The target is an endonuclease domain-containing protein from a Deltaproteobacteria bacterium.

Target sequence: MSKANRFTLRERARQLRRDQTVAEKTLWARLRSRQLNGFKFRRQFVIGHFITDFCCCKQRLVVVEIDGGQHASKTATDETRSAFLRSRGYKVLRFWDNEVFENIDGVLEQIAQALNDAARNQNPHPFPSPSGRGL

Starting nanobody, numbered sequentially along the chain: QVQLVESGGGLVQAEGSLRLSCLVSGDYIGLGILGWYRQAPGKQREFVARISSFGNTEYADSVRGRFTISKDNSKKTLYLQMGSLQPEDTAVYYCRLELFYDYWGQGTQVTVSS

A model of the two together, with the target as the first chain:
Amino acid sequence: MSKANRFTLRERARQLRRDQTVAEKTLWARLRSRQLNGFKFRRQFVIGHFITDFCCCKQRLVVVEIDGGQHASKTATDETRSAFLRSRGYKVLRFWDNEVFENIDGVLEQIAQALNDAARNQNPHPFPSPSGRGL
Amino acid sequence: QVQLVESGGGLVQAEGSLRLSCLVSGDYIGLGILGWYRQAPGKQREFVARISSFGNTEYADSVRGRFTISKDNSKKTLYLQMGSLQPEDTAVYYCRLELFYDYWGQGTQVTVSS
Repeated sequence: MSKANRFTLRERARQLRRDQTVAEKTLWARLRSRQLNGFKFRRQFVIGHFITDFCCCKQRLVVVEIDGGQHASKTATDETRSAFLRSRGYKVLRFWDNEVFENIDGVLEQIAQALNDAARNQNPHPFPSPSGRGL
Repeated sequence: QVQLVESGGGLVQAEGSLRLSCLVSGDYIGLGILGWYRQAPGKQREFVARISSFGNTEYADSVRGRFTISKDNSKKTLYLQMGSLQPEDTAVYYCRLELFYDYWGQGTQVTVSS
């Protein structure tokens, strides 16, 4: 690979990381301090071997993840991560960074809906999520 | 109850086209991540394409440029438009919804003859 191609790939990777970081900050500005219907979110909360982007872990067991860009190469890792979190009782929502930038209100509405659905089955102890017809 | 019902599979000649449909029950078409997976005989199920609730798409490298995922919220239907089909695309194709749980349809057979 030419020297120019290596620098271009490095610049692309840095831009994708900056965009993901900005999306995380943008969403956090709307989740922090119980702003979303009084629910408390924590940032970068550890569950098992994974660091989650945002978690409402004491009240509703809801994890919110922001993915940077489109990347088919991460599909298997994302499925393993999501399956683990669901097995620990967490409901997992994923959003692309451009969805946060372009439609933050829609993102918040889906998070609020997930919190409301979790409340119908609230339990003080996490349950393993049922695997649907998973792999 | 979430129900996913695939249709549109069948036999098609190589280089042909086929469109798969997946009817999504209730109001769930606008939620979560919808996708298509496939399983060829003797192989593990593999990712084909997915679409977010906001319309962003992702494709496996093996189908990029040949397949197009889309959805129509008013018809509660997820689509996979498959073009330039090859015998290697022969598989059972499954619809998937990633929301609170993983939900799967029953599958529809696609067979590409040479």

Every structure and binding outcome here comes from computation, not experiment.

The first variant changes the binder's isoleucine 33 to leucine, in CDR1, and ranks worse than the starting design. Ile33 rests against Arg94 on a target strand, whereas the leucine variant cannot be placed on the target with confidence. The two side chains are isomers, so the position may be sensitive to where the chain branches.

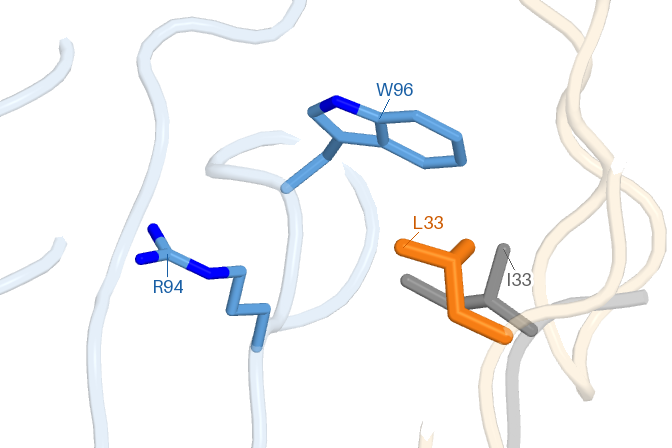
Isoleucine 33 to leucine beside target Arg94 and Trp96, with the old side chain gray, the new one orange and target residues blue. Throughout, dashed lines are the polar contacts of just the one model drawn; a bond that most other predictions lack is treated as absent in the text.

Changing asparagine 56 to arginine, in CDR2, is predicted to impair binding. The short amide hydrogen-bonds to the target's Asn98 and Glu99, and with arginine no reliable pose emerges. A positive charge near a glutamate sounds attractive, but arginine is probably too long to reproduce these close polar contacts.

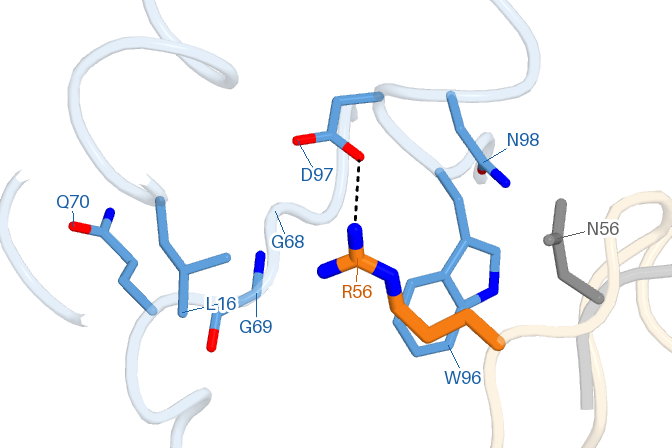
Asparagine 56 to arginine, with target Trp96, Asp97 and Asn98 among the residues drawn.

In CDR3, aspartate 102 to glutamine underperforms in silico. Asp102 forms a salt bridge with Arg86 on a target helix, while the variant's binding mode is uncertain. Glutamine presumably gives up the charge pairing without offering much in exchange.

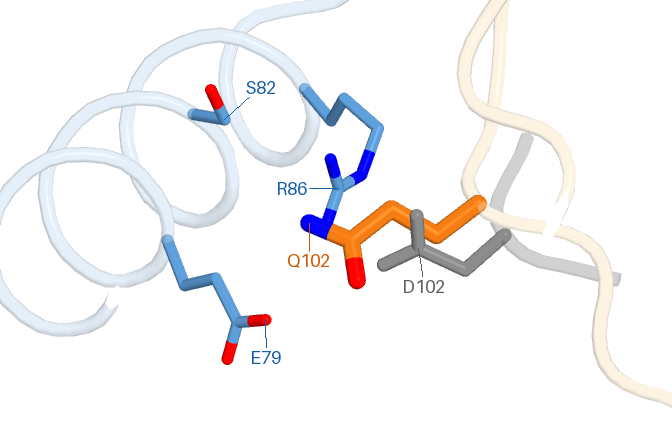
Aspartate 102 to glutamine, near target Glu79, Ser82 and Arg86.

Next door, tyrosine 101 to methionine gives a poorer predicted binder. Tyr101 only grazes the target's Lys91, yet the methionine variant has no dependable pose. So light a contact does little to explain the result, though the ring might help shape CDR3.

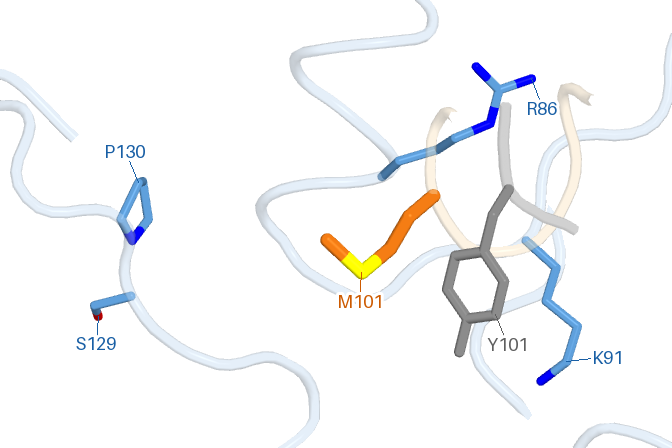
Tyrosine 101 to methionine, with target Arg86, Lys91, Ser129 and Pro130.

Threonine 57 to phenylalanine, in CDR2, outperforms the starting design in silico and becomes the incumbent. Neither side chain makes a consistent contact with the target. What changes is that the binder's nearby Phe54 now also packs against target Gln110, so the effect may be indirect, through the way the loop is presented.

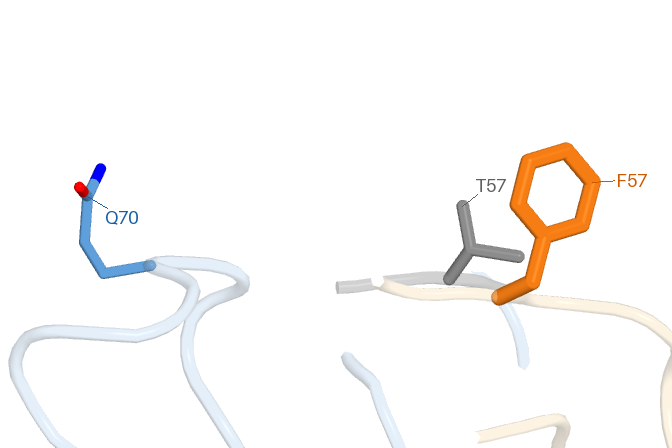
Threonine 57 to phenylalanine, shown with target Gln70.

With Phe57 in place, glutamate 58 to threonine ranks far worse. In the incumbent, this CDR2 glutamate lies against the target's His71, and the variant cannot be confidently positioned. Threonine removes the charge and adds a branch next to the backbone, and either could matter.

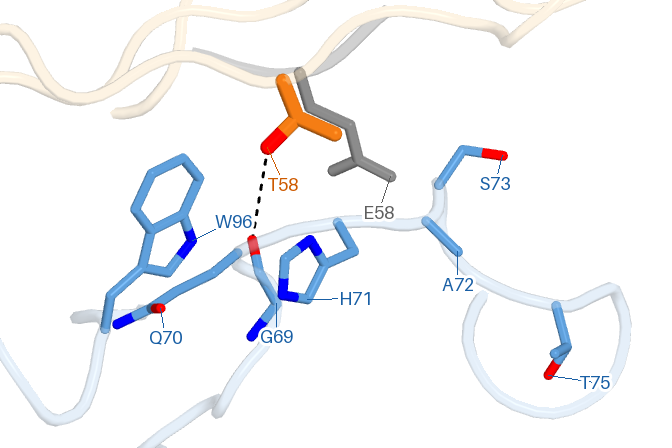
Glutamate 58 to threonine, with target Gln70, His71, Ala72 and Thr75 among the residues drawn.

Serine 53 to tyrosine, also in CDR2, is predicted to be strongly deleterious. Ser53 hydrogen-bonds to Gln110 on a target helix, but the tyrosine variant yields no trustworthy complex. The hydroxyl now sits at the end of a large ring, which likely overshoots the partner that serine reaches.

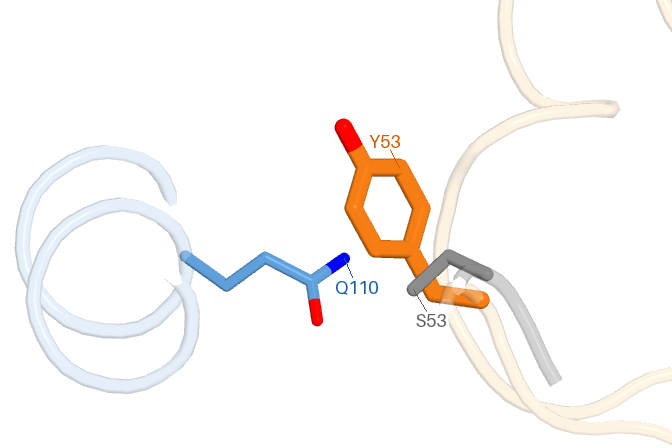
Serine 53 to tyrosine, beside target Gln110.

The next variant combines arginine 50 to methionine in CDR2 with aspartate 102 to tryptophan in CDR3. It ranks better, and both replacements are carried forward. Met50 packs on the target's Trp96 as the arginine did, but without the charge. Trp102 trades the salt bridge to target Arg86 for broader packing along that helix, over Ser82, Ala83 and Arg86, a surface well suited to a flat ring.

The pose shifts too. The binder's Glu98 gains a salt bridge to target Arg94 and its Leu99 meets target Phe127, while its Tyr101 loses a hydrogen bond to target Lys91. The binder's Arg96 exchanges one like-charged target neighbor, Arg86, for another, Arg94. Neither replacement can be credited alone, but the salt bridge from position 102 appears dispensable in this setting.

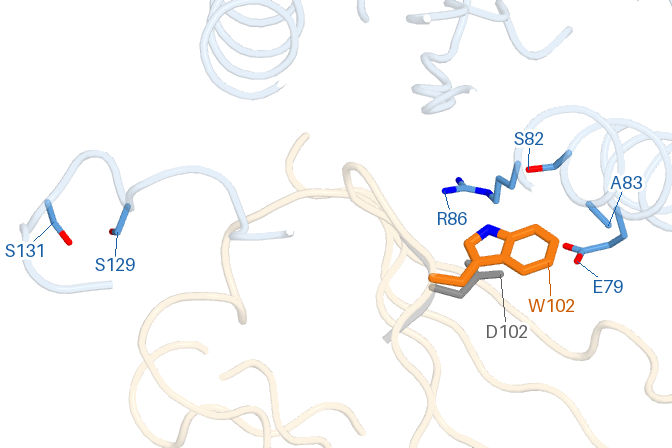
Aspartate 102 to tryptophan, with target Glu79, Ser82, Ala83 and Arg86 among the residues drawn.

Asparagine 56 to tyrosine underperforms this new incumbent in silico. Asn56 packs on the target's Trp96 and hydrogen-bonds to its Asn98 and Glu99. Tyrosine still touches all of these, but loses those hydrogen bonds and makes one to target Glu102 instead. Together with the arginine result, this suggests that a compact polar group serves better here than a longer reach.

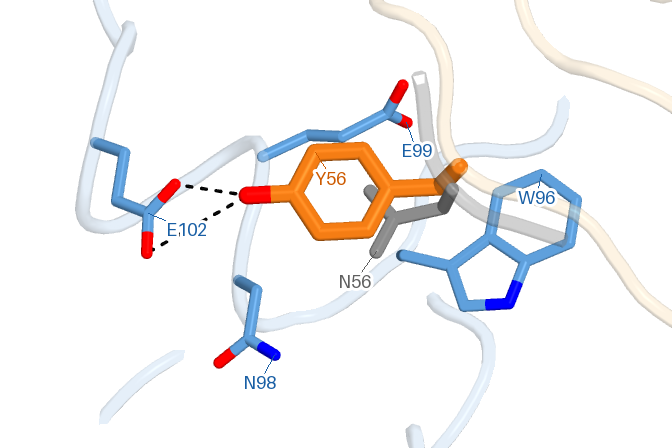
Asparagine 56 to tyrosine, with target Trp96, Asn98, Glu99 and Glu102.

In CDR1, aspartate 27 to tyrosine makes a much poorer predicted binder. Asp27 has no persistent contact with the target, and the variant's placement is unresolved. The contacts do not account for this loss, and an effect on the loop's conformation is only a guess.

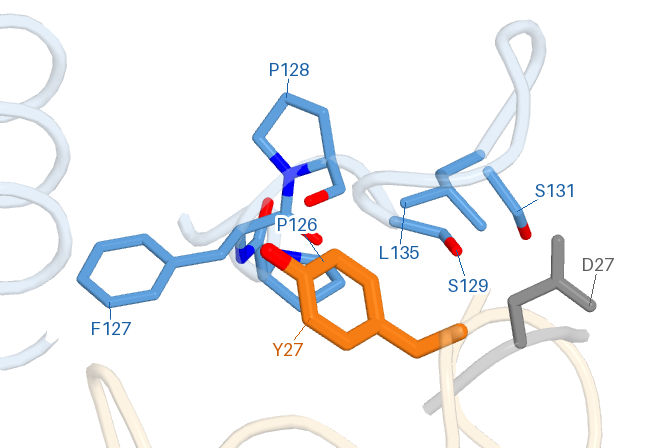
Aspartate 27 to tyrosine, with the variant laid onto the earlier design's pose near target Pro126, Phe127 and Pro128.

The adjacent replacement, tyrosine 28 to glycine, is predicted to be deleterious. Tyr28 brushes Pro126 and Phe127 near the target's C terminus, and glycine keeps no steady contact. The pose moves, and the binder's Leu99 and Phe100 also come away from Phe127. The ring may help hold a small hydrophobic cluster together, or glycine may simply loosen CDR1.

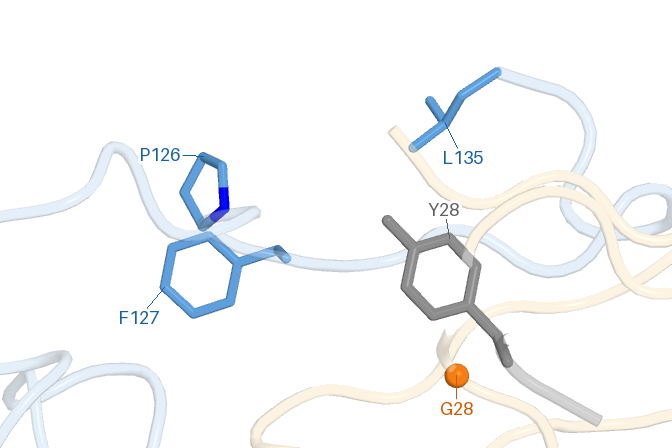
Tyrosine 28 to glycine, with target Pro126, Phe127 and Leu135.

Shortening glutamate 58 to aspartate is predicted to be neutral, and the incumbent keeps its glutamate. At this stage Glu58 only skims the target's Gly68 and His71, whereas aspartate hydrogen-bonds to target Thr75. That new bond brings no evident advantage. Set beside the threonine result, this hints that an acidic group matters more than its exact reach, although the two were tried in different backgrounds.

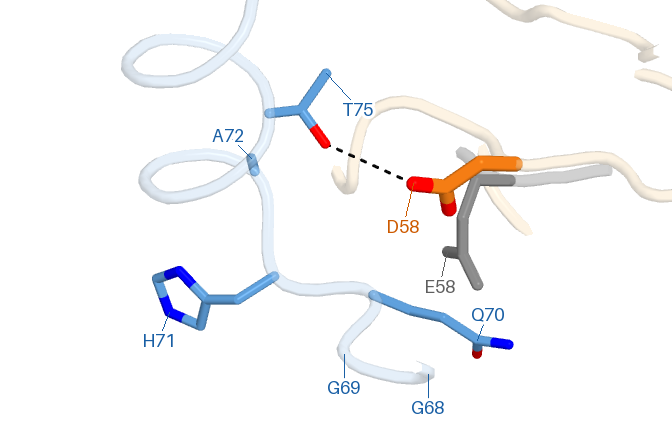
Glutamate 58 to aspartate, with target Gly68, His71 and Thr75 among the residues drawn.

Phenylalanine 100 to tryptophan, in CDR3, is predicted to improve binding greatly, and this variant takes over as incumbent. Both residues make a backbone hydrogen bond to the target's Arg86 and pack on its Lys91, Ala114 and Asp117. Tryptophan leaves behind target His125, Pro126 and Phe127, picks up Leu93 and Gln113, and forms a backbone-to-backbone hydrogen bond with Val92.

The larger ring plausibly fills the space between the target's strand and helix more completely, seating the CDR3 backbone against the strand. As the pose shifts, the binder's Ser52 and Asn56 lose their hydrogen bonds to target Glu99, apparently an affordable cost.

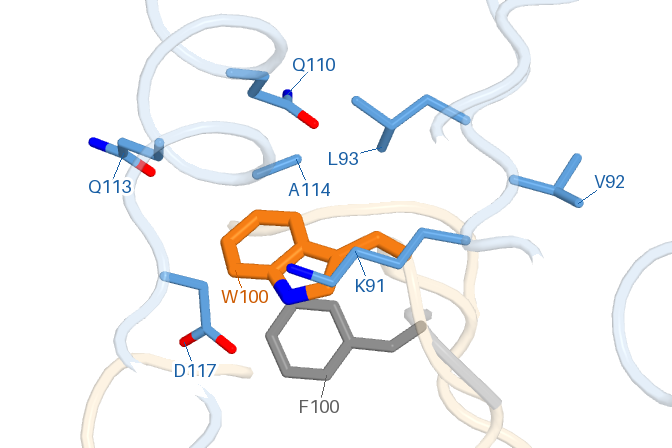
Phenylalanine 100 to tryptophan, with target Lys91, Val92, Leu93, Gln113 and Ala114 among the residues drawn.

Against this incumbent, arginine 96 to tyrosine in CDR3 ranks far worse. The binder's Arg96 forms a salt bridge with target Glu79, despite lying close to the like-charged Arg94 of the target. Tyrosine finds no stable partner. The binder shifts, and its Trp100 loses both the backbone bond to target Val92 and the packing on Leu93. The binder's Ser52 and Ser53 gain hydrogen bonds to target Glu99 and Gln110, but these do not compensate. The salt bridge probably helps keep CDR3 in register.

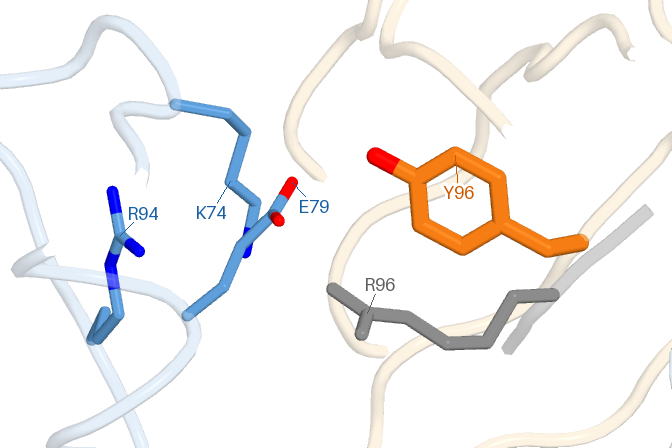
Arginine 96 to tyrosine, with target Lys74, Glu79 and Arg94.

Pairing arginine 96 to tyrosine with a reversion of tryptophan 102 to aspartate also underperforms the incumbent in silico, by a wide margin. Tyr96 now hydrogen-bonds to target Lys74 in place of the salt bridge to Glu79. Asp102 restores its salt bridge to target Arg86 but gives up the ring's packing on Ser82, Ala83 and Leu135. In the shifted pose, the binder's framework residues Tyr37 and Phe47 lose hold of target Glu79 and Thr75, respectively, while Ser52 and Ser53 again gain hydrogen bonds. Since Tyr96 alone already ranks far worse, the reversion's own cost is unclear, but it provides no rescue.

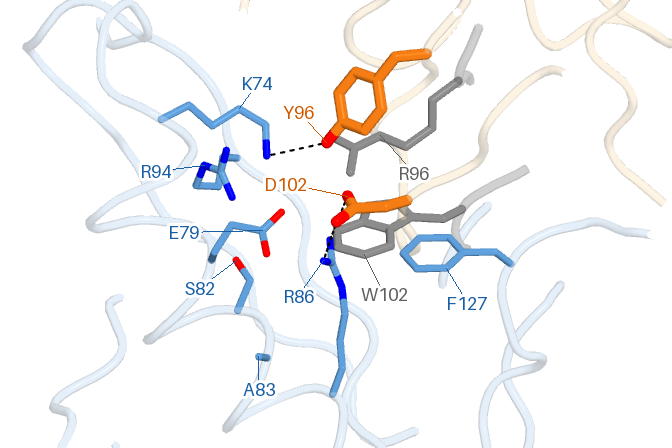
Tryptophan 102 to aspartate and arginine 96 to tyrosine, with target Lys74, Glu79 and Arg86 among the residues drawn.

Tryptophan 100 to histidine is predicted to impair binding severely. Trp100 spans the target's Lys91, Leu93, Gln113, Ala114 and Asp117, whereas the histidine variant has no convincing pose. A smaller, more polar ring is likely a poor match for this partly hydrophobic site, which fits with tryptophan ranking above phenylalanine.

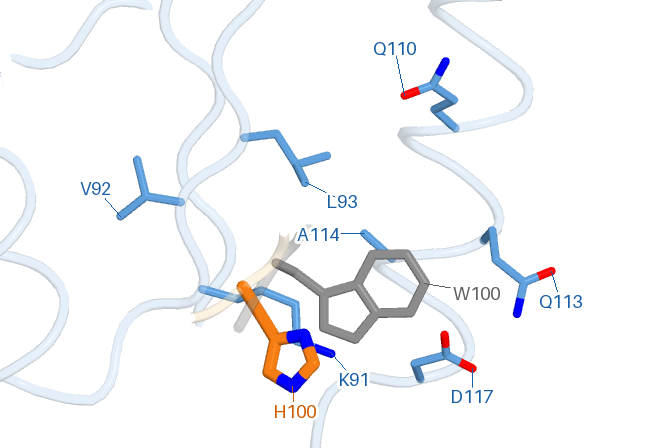
Tryptophan 100 to histidine, with target Lys91, Leu93, Gln113, Ala114 and Asp117 among the residues drawn.

Glutamate 58 to threonine together with arginine 96 to tyrosine produces a far poorer predicted binder. Glu58 in this incumbent packs on target Gln70, while threonine makes only glancing contact with target Trp96. The binder's Tyr96 has no steady partner, and the salt bridge to Glu79 is gone. The pose shifts, again adding hydrogen bonds from Ser52 and Ser53, but pulling the binder's Trp100 off target Gln113 and its Tyr101 off target Lys91. Each replacement has ranked far worse separately, and neither offsets the other.

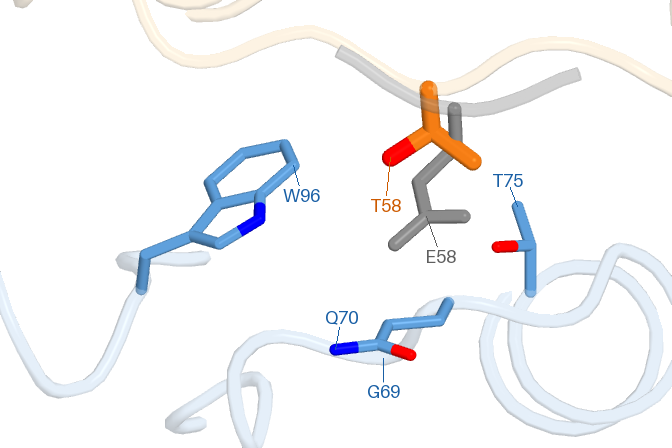
Glutamate 58 to threonine, with target Gly69, Gln70, Thr75 and Trp96.

The best design overall carries Met50, Phe57, Trp100 and Trp102. It ranks far better than the starting nanobody, and its predicted interface is moderately confident.

Final sequence: QVQLVESGGGLVQAEGSLRLSCLVSGDYIGLGILGWYRQAPGKQREFVAMISSFGNFEYADSVRGRFTISKDNSKKTLYLQMGSLQPEDTAVYYCRLELWYWYWGQGTQVTVSS

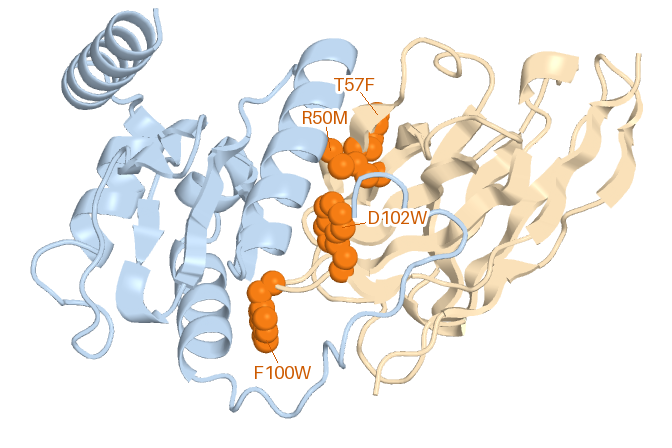
The whole final complex, with the target pale blue, the binder pale orange and side chains that differ from the start as orange spheres.

For this target, the predictions favor a CDR3 that combines large aromatic rings with well-placed charges. The clearest preference is for tryptophan at binder position 100, lying between the target's Lys91 and Leu93 on one side and Gln113 and Ala114 on the other, with its backbone bonded to Val92. Arginine is favored at binder position 96, opposite target Glu79, which the framework's Tyr37 also engages. The binder's Glu98 pairs with target Arg86 and Arg94, though it was never varied. Tryptophan at binder position 102 covers the helix around target Arg86, and Met50 joins Ile33, Ser52 and Asn56 on target Trp96, but the support for Trp102 and Met50 is joint.

In CDR2, the predictions favor small polar side chains at 53 and 56, an acidic one at 58, and phenylalanine at 57, which seems to act indirectly. They argue against bulk at 53 or 56, threonine at 58, a smaller ring at 100 and giving up the positive charge at 96. The binder's Ile33, Asp27, Tyr28 and Tyr101 are also best kept, since each replacement tried there is predicted to impair binding, even where the original residue has little contact with the target.